The target is a DUF6894 domain-containing protein from an unclassified Mesorhizobium, and the sequence shown may be just one domain of it. The binding site spans strands, a loop and a helical face, mixing hydrophobic side chains with mostly acidic charged ones.

Target sequence: MPRYFFDTIEDSQIVRDDLGIDMSQLEMRAEAKRVLPSIAVEHPLALDRNEFVVRVRDENGCYVYEVSLILVARLLMA

The starting design, a 71-residue minibinder: EEYNQNSPGYFEIQNAAQRFFKKNGLNFSEFSDELQDRVLSGLDRIYSKYGYLPPDEVREYLSKVLKEVRQ

Computed backbone of the complex, before any changes:
Amino acid sequence: MPRYFFDTIEDSQIVRDDLGIDMSQLEMRAEAKRVLPSIAVEHPLALDRNEFVVRVRDENGCYVYEVSLILVARLLMA
Amino acid sequence: EEYNQNSPGYFEIQNAAQRFFKKNGLNFSEFSDELQDRVLSGLDRIYSKYGYLPPDEVREYLSKVLKEVRQ
Repeated sequence: MPRYFFDTIEDSQIVRDDLGIDMSQLEMRAEAKRVLPSIAVEHPLALDRNEFVVRVRDENGCYVYEVSLILVARLLMA
Repeated sequence: EEYNQNSPGYFEIQNAAQRFFKKNGLNFSEFSDELQDRVLSGLDRIYSKYGYLPPDEVREYLSKVLKEVRQ
């Protein structure tokens, strides 16, 4: 079972995953996508453009997958 | 299916723990195994109750643990 480490980047704040989780490559891709909405929902949207990234490392420390979520919110003036 | 080690909810729980303590200047991975298990088990209970991690519930729980760590 491969082990993957999911570093998360929230605005300019980086949190490295020191624990990791054993999962298949398909499960790893699904989990990388799944965590981003939860981070975005709890994050205060003080800016118009907000960027959230999950960057996945394998057991060798190599980056093998990355998912980004960009949330753009604008006040529409009619 | 192995809920307790490779559950999708378990990954989300580990991520929440590591993010919270890092924002408070601590590295969750450096806690004792016993303390790590307490934190993750508590978050797992929250996740099981709601199907996700409500931010206020998580913050309230982890803030109590943070106080114990800093004693």

All structures and binding outcomes here are predictions, with no experimental measurements behind them. Each design mutates the running best, and its mutations carry forward only if it becomes the new running best. Residues belong to the binder unless marked as the target's.

## Design 1: Phe11

Arginine goes in place of Phe11, a helix 1 residue resting against target Phe6, Ile21, Glu31 and Val35. Computationally, this binder compares very unfavorably with the running best. No reliable pose emerges, probably because a charge suits this largely hydrophobic patch poorly.

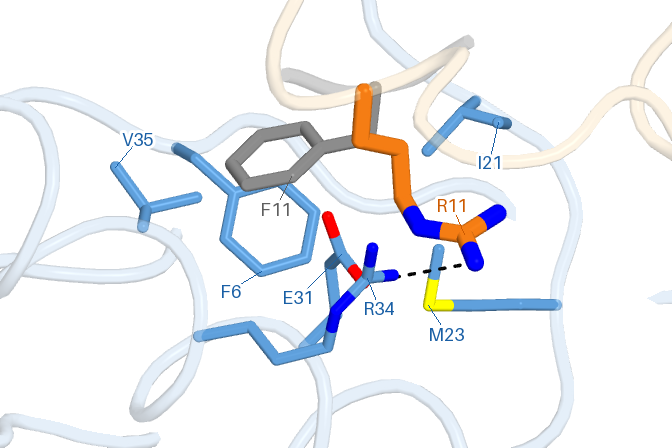
Arginine (orange) in place of Phe11 (gray), with target residues including Phe6, Ile21 and Val35 in blue. In every panel, a dashed line is a polar contact in that particular model; a bond that most other predictions lack is treated as absent in the text.

## Design 2: Asn15

Leucine goes in place of Asn15, which grazes target Phe6, Thr8, Val35 and Ile39 from helix 1. Swapped into the running best, it boosts predicted binding and is carried forward. Leu15 only brushes target Phe6, Asp17 and Val35, while Gln18 stops packing against target Asp17. A nonpolar side chain may be easier to bury here, though the contacts explain little.

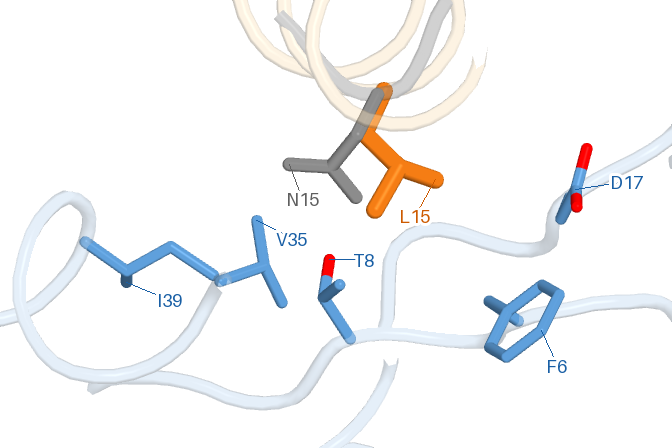
Leucine in place of Asn15, with target Phe6, Asp17 and Val35.

## Design 3: Arg19

Asparagine goes in place of Arg19, which reaches from helix 1 across target Val15 and Ile39 and forms salt bridges with target Glu10 and Glu42. If this mutation goes ahead, the running best is expected to remain much the better binder. The complex becomes uncertain, plausibly because short, neutral asparagine cannot bridge the glutamates.

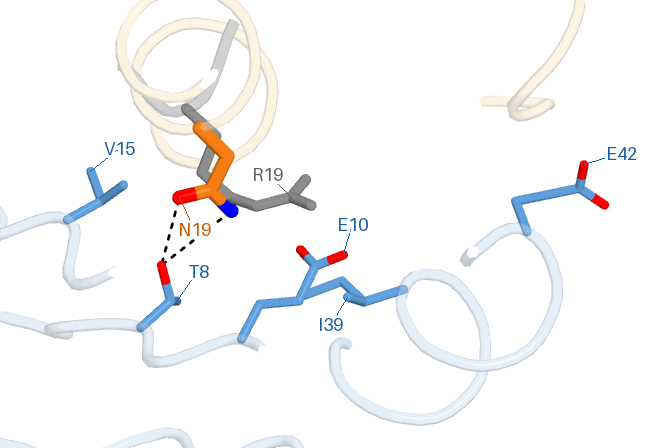
Asparagine in place of Arg19, with target Glu10, Val15, Ile39 and Glu42.

## Design 4: Gln5 and Gln14

Arginine goes in place of Gln5, and phenylalanine in place of Gln14. Gln5, in a loop, touches target Ile21 and hydrogen-bonds to target Asp22; Gln14, on helix 1, touches target Leu19 and hydrogen-bonds to the target's Gly20 backbone. What the pair does to modelled binding is weaken it greatly. With no dependable pose, neither mutation can be singled out.

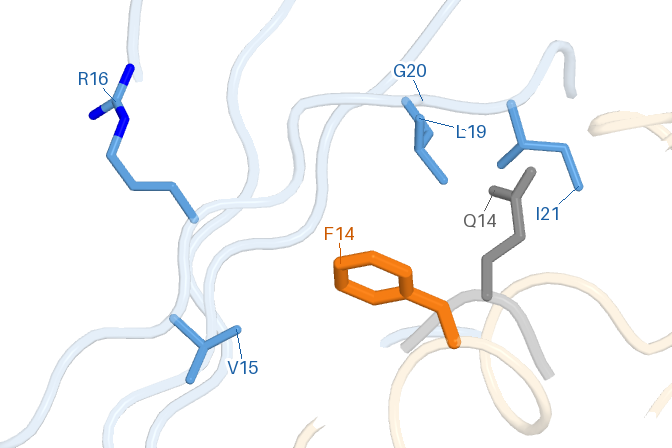
Phenylalanine in place of Gln14, with target Leu19, Gly20 and Ile21.

## Design 5: Gln5

Tyrosine goes in place of Gln5, the loop's contact with target Ile21 and Asp22. The predicted outcome against the running best is a gain, so Tyr5 stays. It makes no lasting target contact itself. Tyr10 takes over the hydrogen bond to the target's Gly20 backbone from Gln14, which also eases off target Leu19, so the benefit may be indirect.

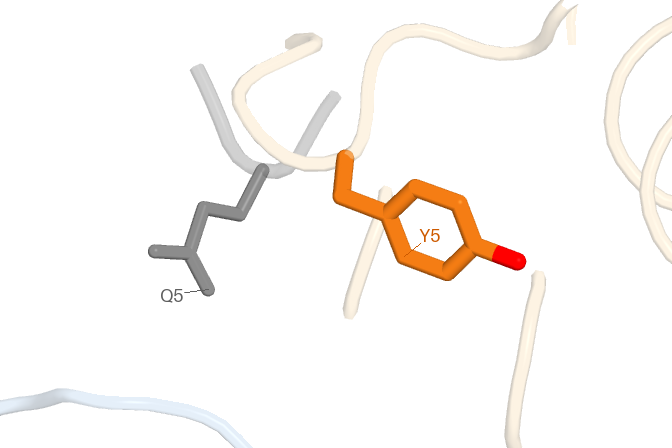
Tyrosine in place of Gln5, with the old binder overlaid on the new pose and no target residue near enough to draw.

## Design 6: Gln14 and Ser29

Tyrosines go in place of Gln14, now just skimming target Asp17 and Leu19, and Ser29, a loop residue hydrogen-bonded to target Asp18. Computationally, the double mutant binds far less favorably than the running best. Its placement is unresolved; either ring might crowd the target's loop.

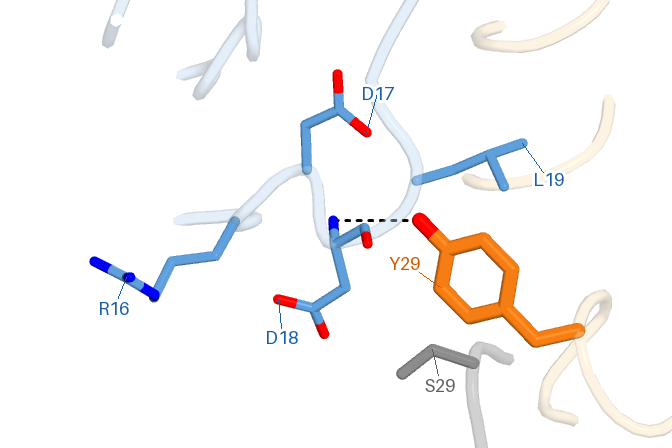
Tyrosine in place of Ser29, with target Asp17, Asp18 and Leu19.

## Design 7: Gln18

Glutamate goes in place of Gln18 on helix 1, which touches target Leu19 and hydrogen-bonds to target Asp17 and the target's Asp18 backbone. Introduced into the running best, it severely impairs predicted binding. Glu18 bonds to the backbone of target Asp18 and Leu19, and the bond to target Gly20 passes from Tyr10 back to Gln14. The new negative charge sits beside target Asp17, likely turning a hydrogen bond into repulsion.

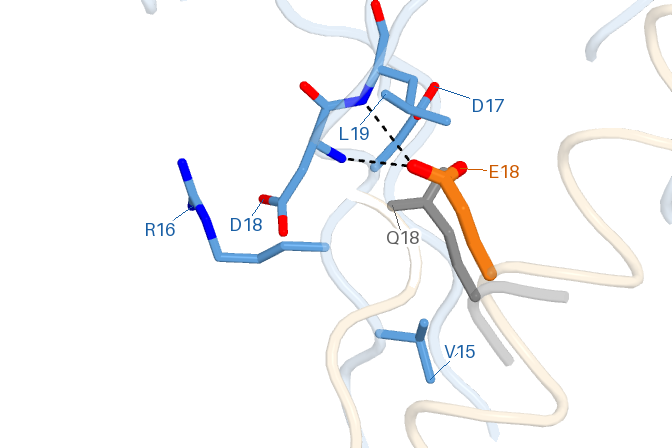
Glutamate in place of Gln18, with target Asp17, Asp18 and Leu19.

## Design 8: Lys23 and Gln36

Arginine goes in place of Lys23, salt-bridged from helix 1 to target Glu10, and histidine in place of Gln36, which grazes target Leu19 from helix 2. If both go ahead, the running best is predicted to bind far better than the mutant. No trustworthy pose results. Arginine keeps the charge, so the old contacts offer no clear explanation, and either mutation could be responsible.

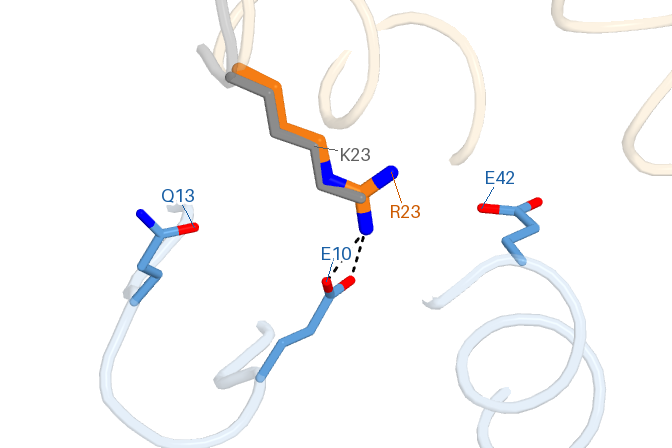
Arginine in place of Lys23, with target Glu10, Gln13 and Glu42.

## Design 9: Lys22 and Lys23

On helix 1, valine goes in place of Lys22, which leans on target Val15, and alanine in place of Lys23, the partner of target Glu10. Their computed effect is to weaken binding sharply. The binder finds no convincing position, perhaps because it sheds positive charge beside an acidic surface, though the two effects cannot be separated.

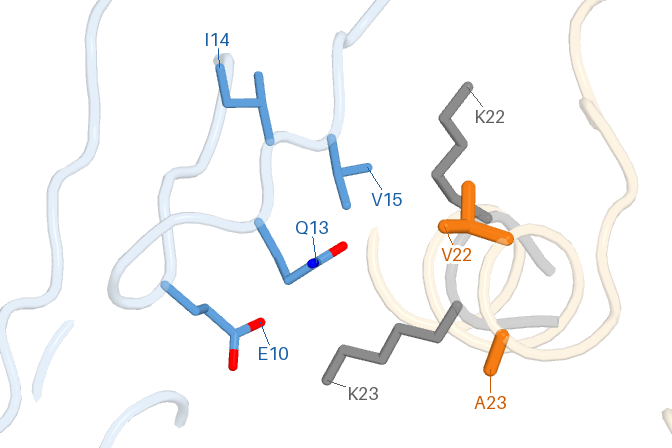
Valine and alanine in place of Lys22 and Lys23, with target Glu10 and Val15.

## Design 10: Lys23

Leucine goes in place of Lys23, changing only this partner of target Glu10. Relative to the running best, the predicted outcome is a large loss. The pose is unreliable, suggesting that a hydrophobic side chain cannot stand in for the salt bridge.

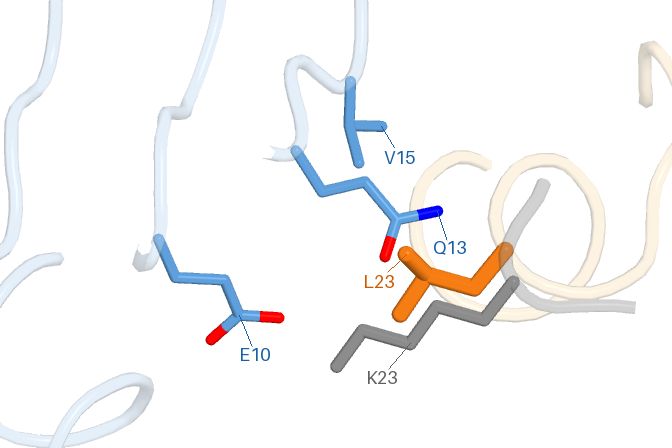
Leucine in place of Lys23, with target Glu10, Gln13 and Val15.

## Design 11: Gln14

Methionine goes in place of Gln14, which lightly touches target Asp17 and Leu19. In the computation, this binder compares very poorly with the running best and has no well-defined pose. Such light contacts do not explain the loss, although the amide's ability to bond to the target's Gly20 backbone may matter.

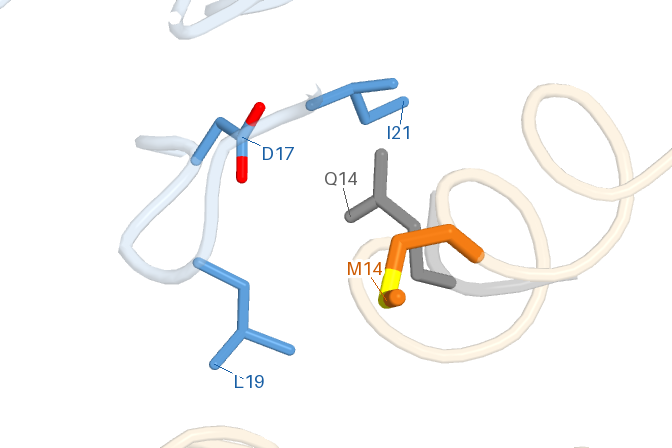
Methionine in place of Gln14, with target Asp17, Leu19 and Ile21.

## Design 12: Gln18

Phenylalanine goes in place of Gln18, the hydrogen-bond partner of target Asp17 and Asp18. Swapped into the running best, it badly impairs modelled binding. No credible complex forms, probably because the bulky ring can supply neither bond.

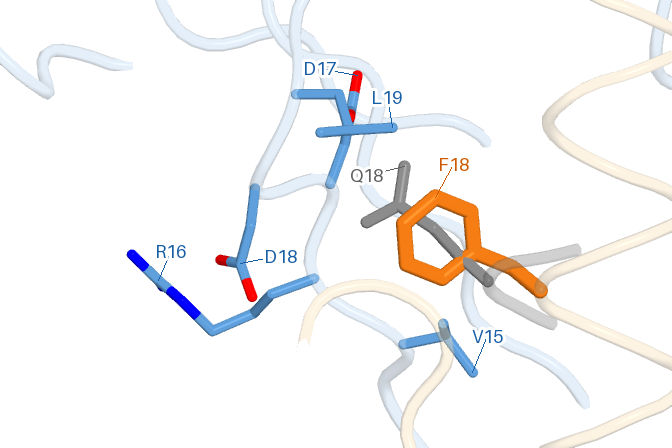
Phenylalanine in place of Gln18, with target Asp17, Asp18 and Leu19.

## Design 13: Gln14 and Arg19

Tyrosine goes in place of Gln14, which brushes target Asp17 and Leu19, and glutamine in place of Arg19, which lies against target Thr8, Val15 and Ile39 and pairs with target Glu10 and Glu42. With both made, the running best is expected to be the stronger binder by far. The pose is uncertain. Losing Arg19's charge would echo design 3, but Tyr14 may also contribute.

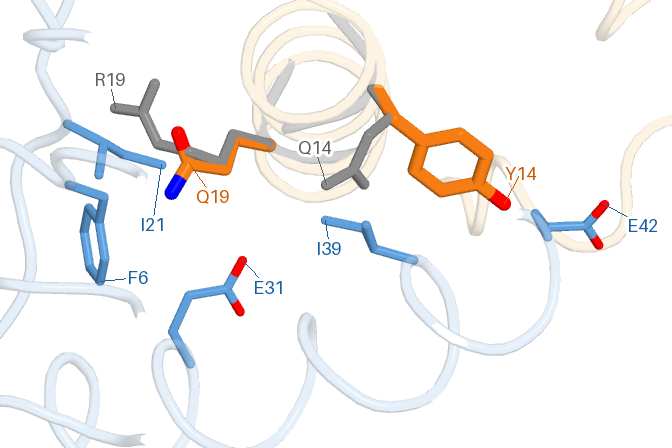
Glutamine and tyrosine in place of Arg19 and Gln14, with the old binder overlaid on the new pose, near target Phe6, Ile21, Ile39 and Glu42.

## Design 14: Lys23

Methionine goes in place of Lys23, which pairs with target Glu10. What this does to predicted binding is weaken it greatly, leaving no reliable pose. Methionine approximates lysine's length and flexibility, so the missing charged tip is the likely cause.

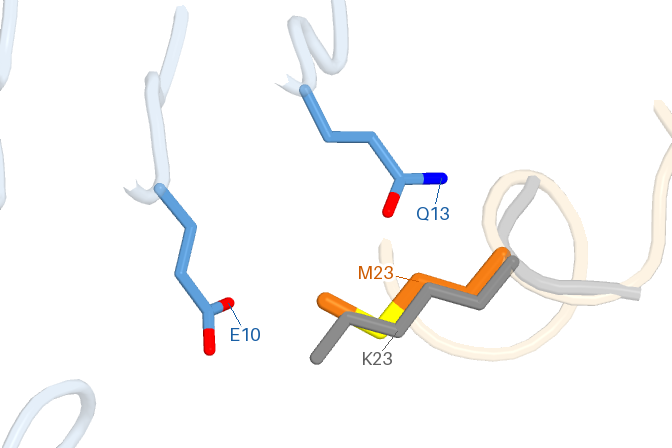
Methionine in place of Lys23, with target Glu10 and Gln13.

## Design 15: Gln18

Methionine goes in place of Gln18, whose amide bonds to target Asp17 and Asp18. The computed outcome against the running best is a heavy loss. Met18 lies against target Asp17 and Leu19, Gln14 and Leu15 settle against target Leu19 and Val35 respectively, and Tyr10 loses its bond to target Gly20. Added packing apparently cannot repay the missing hydrogen bonds.

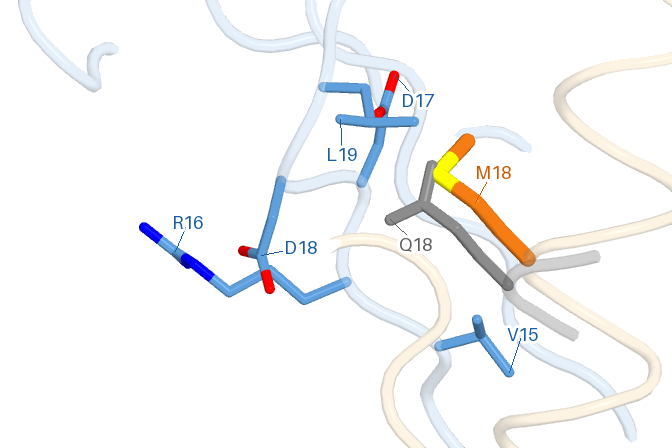
Methionine in place of Gln18, with target Asp17, Asp18 and Leu19.

## Design 16: Tyr10

Serine goes in place of Tyr10, a helix 1 residue that rests on target Ile21 and bonds to the target's Gly20 backbone. Computationally, this design binds less favorably than the running best. Ser10 scarcely reaches target Ile21, Arg19 loses target Thr8 and Glu42, and Gln14 gains packing against target Leu19. Reduced hydrophobic contact and the lost salt bridge may both count.

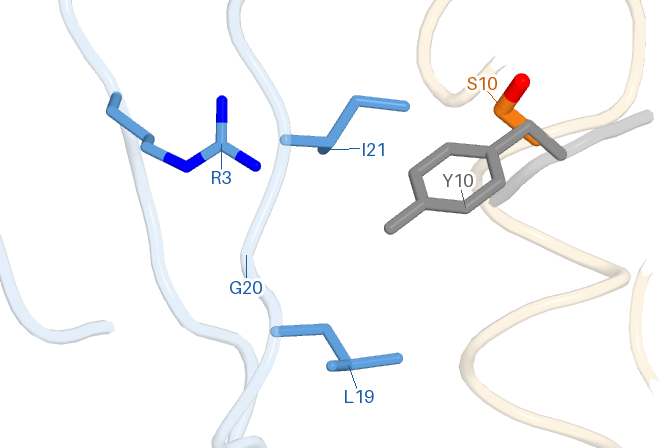
Serine in place of Tyr10, with target Leu19, Gly20 and Ile21.

## Design 17: Phe11

Aspartate goes in place of Phe11, which sits among target Phe6, Ile21, Glu31 and Val35. Placed in the running best, it drastically impairs predicted binding, and the pose is unresolved. Since both charges fare badly here, the patch probably needs a nonpolar partner.

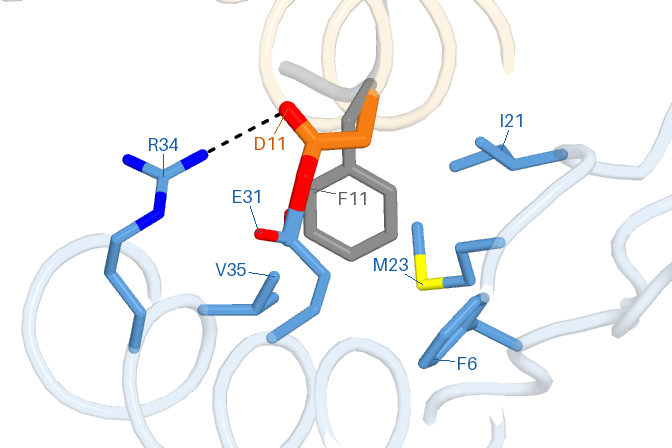
Aspartate in place of Phe11, with target Phe6, Ile21, Glu31 and Val35.

## Design 18: Tyr10 and Phe11

Valine goes in place of Tyr10, which contacts target Gly20 and Ile21, and leucine in place of Phe11, which contacts target Phe6, Ile21, Glu31 and Val35. If both go ahead, the running best is predicted to be far outperformed, so this design replaces it. Val10 packs against target Ile21, Leu11 keeps target Phe6, Glu31 and Val35, and Gln14 regains its packing with target Leu19 and its bond to target Gly20. Smaller hydrophobic side chains may let helix 1 seat better, though neither mutation can be credited alone.

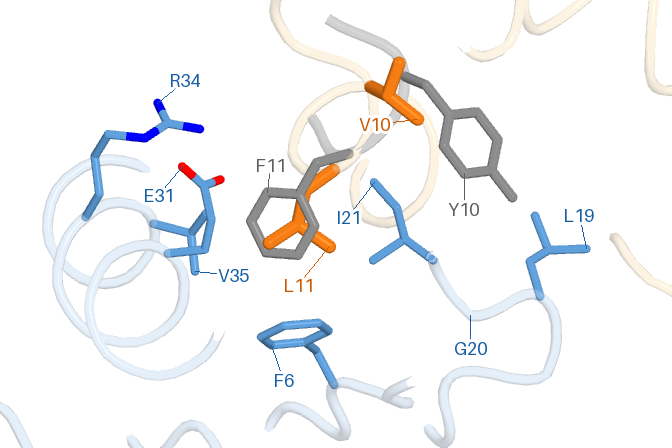
Valine and leucine in place of Tyr10 and Phe11, with target Phe6, Ile21, Glu31 and Val35.

## Design 19: Gln18

Histidine goes in place of Gln18, which now packs against target Asp17 and Leu19 while bonding to target Asp17 and Asp18. Its modelled effect is to weaken binding greatly. His18 holds target Asp17 but loses target Asp18 and Leu19, Gln14 loses its bond to target Gly20, and nearby packing rearranges. The rigid ring seemingly cannot reproduce the amide's bonding geometry.

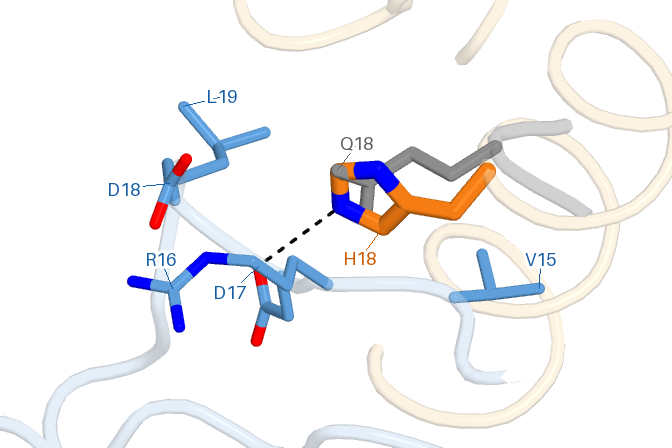
Histidine in place of Gln18, with target Asp17, Asp18 and Leu19.

## What the target wants

The overall best is design 18, predicted to bind far better than the start, with a confidently modelled interface. It carries tyrosine in place of Gln5, valine in place of Tyr10, and leucines in place of Phe11 and Asn15.

Its sequence: EEYNYNSPGVLEIQLAAQRFFKKNGLNFSEFSDELQDRVLSGLDRIYSKYGYLPPDEVREYLSKVLKEVRQ

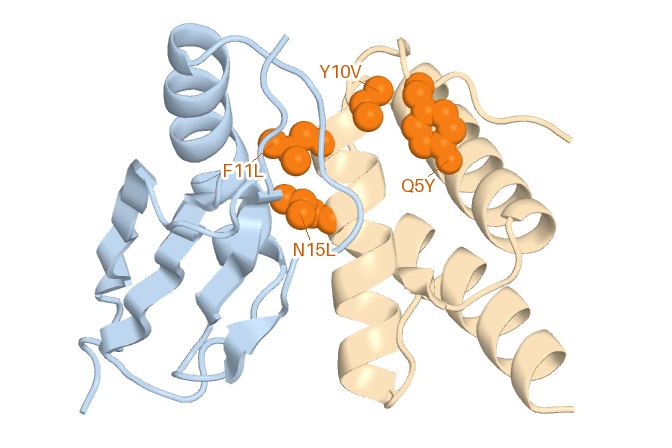
The final complex, with the target pale blue, the binder pale orange and side chains that differ from the start as orange spheres.

The predictions favor an interface carried mainly by helix 1. Toward one end, they favor moderately sized hydrophobic side chains, with Val10, Leu11 and Leu15 covering target Phe6, Ile21 and Val35. In the middle they favor neutral amides, with Gln14 bonding to the target's Gly20 backbone and Gln18 to both target Asp17 and the target's Asp18 backbone. Farther along they favor long, positive side chains, with Arg19 and Lys23 meeting target Glu10 and Glu42. Tyr5 is also preferred, for reasons the contacts leave unclear.

Around this core, Glu12 pairs with target Arg34, while Lys22, Phe28, Ser29 and Pro55 touch target Val15, Leu19, Asp18 and Glu42 respectively, though none is tested alone. The predictions argue against a charge at position 11, serine at 10, methionine at 14, acidic, aromatic or nonpolar replacements at 18, and removing the positive charge at 19 or 23.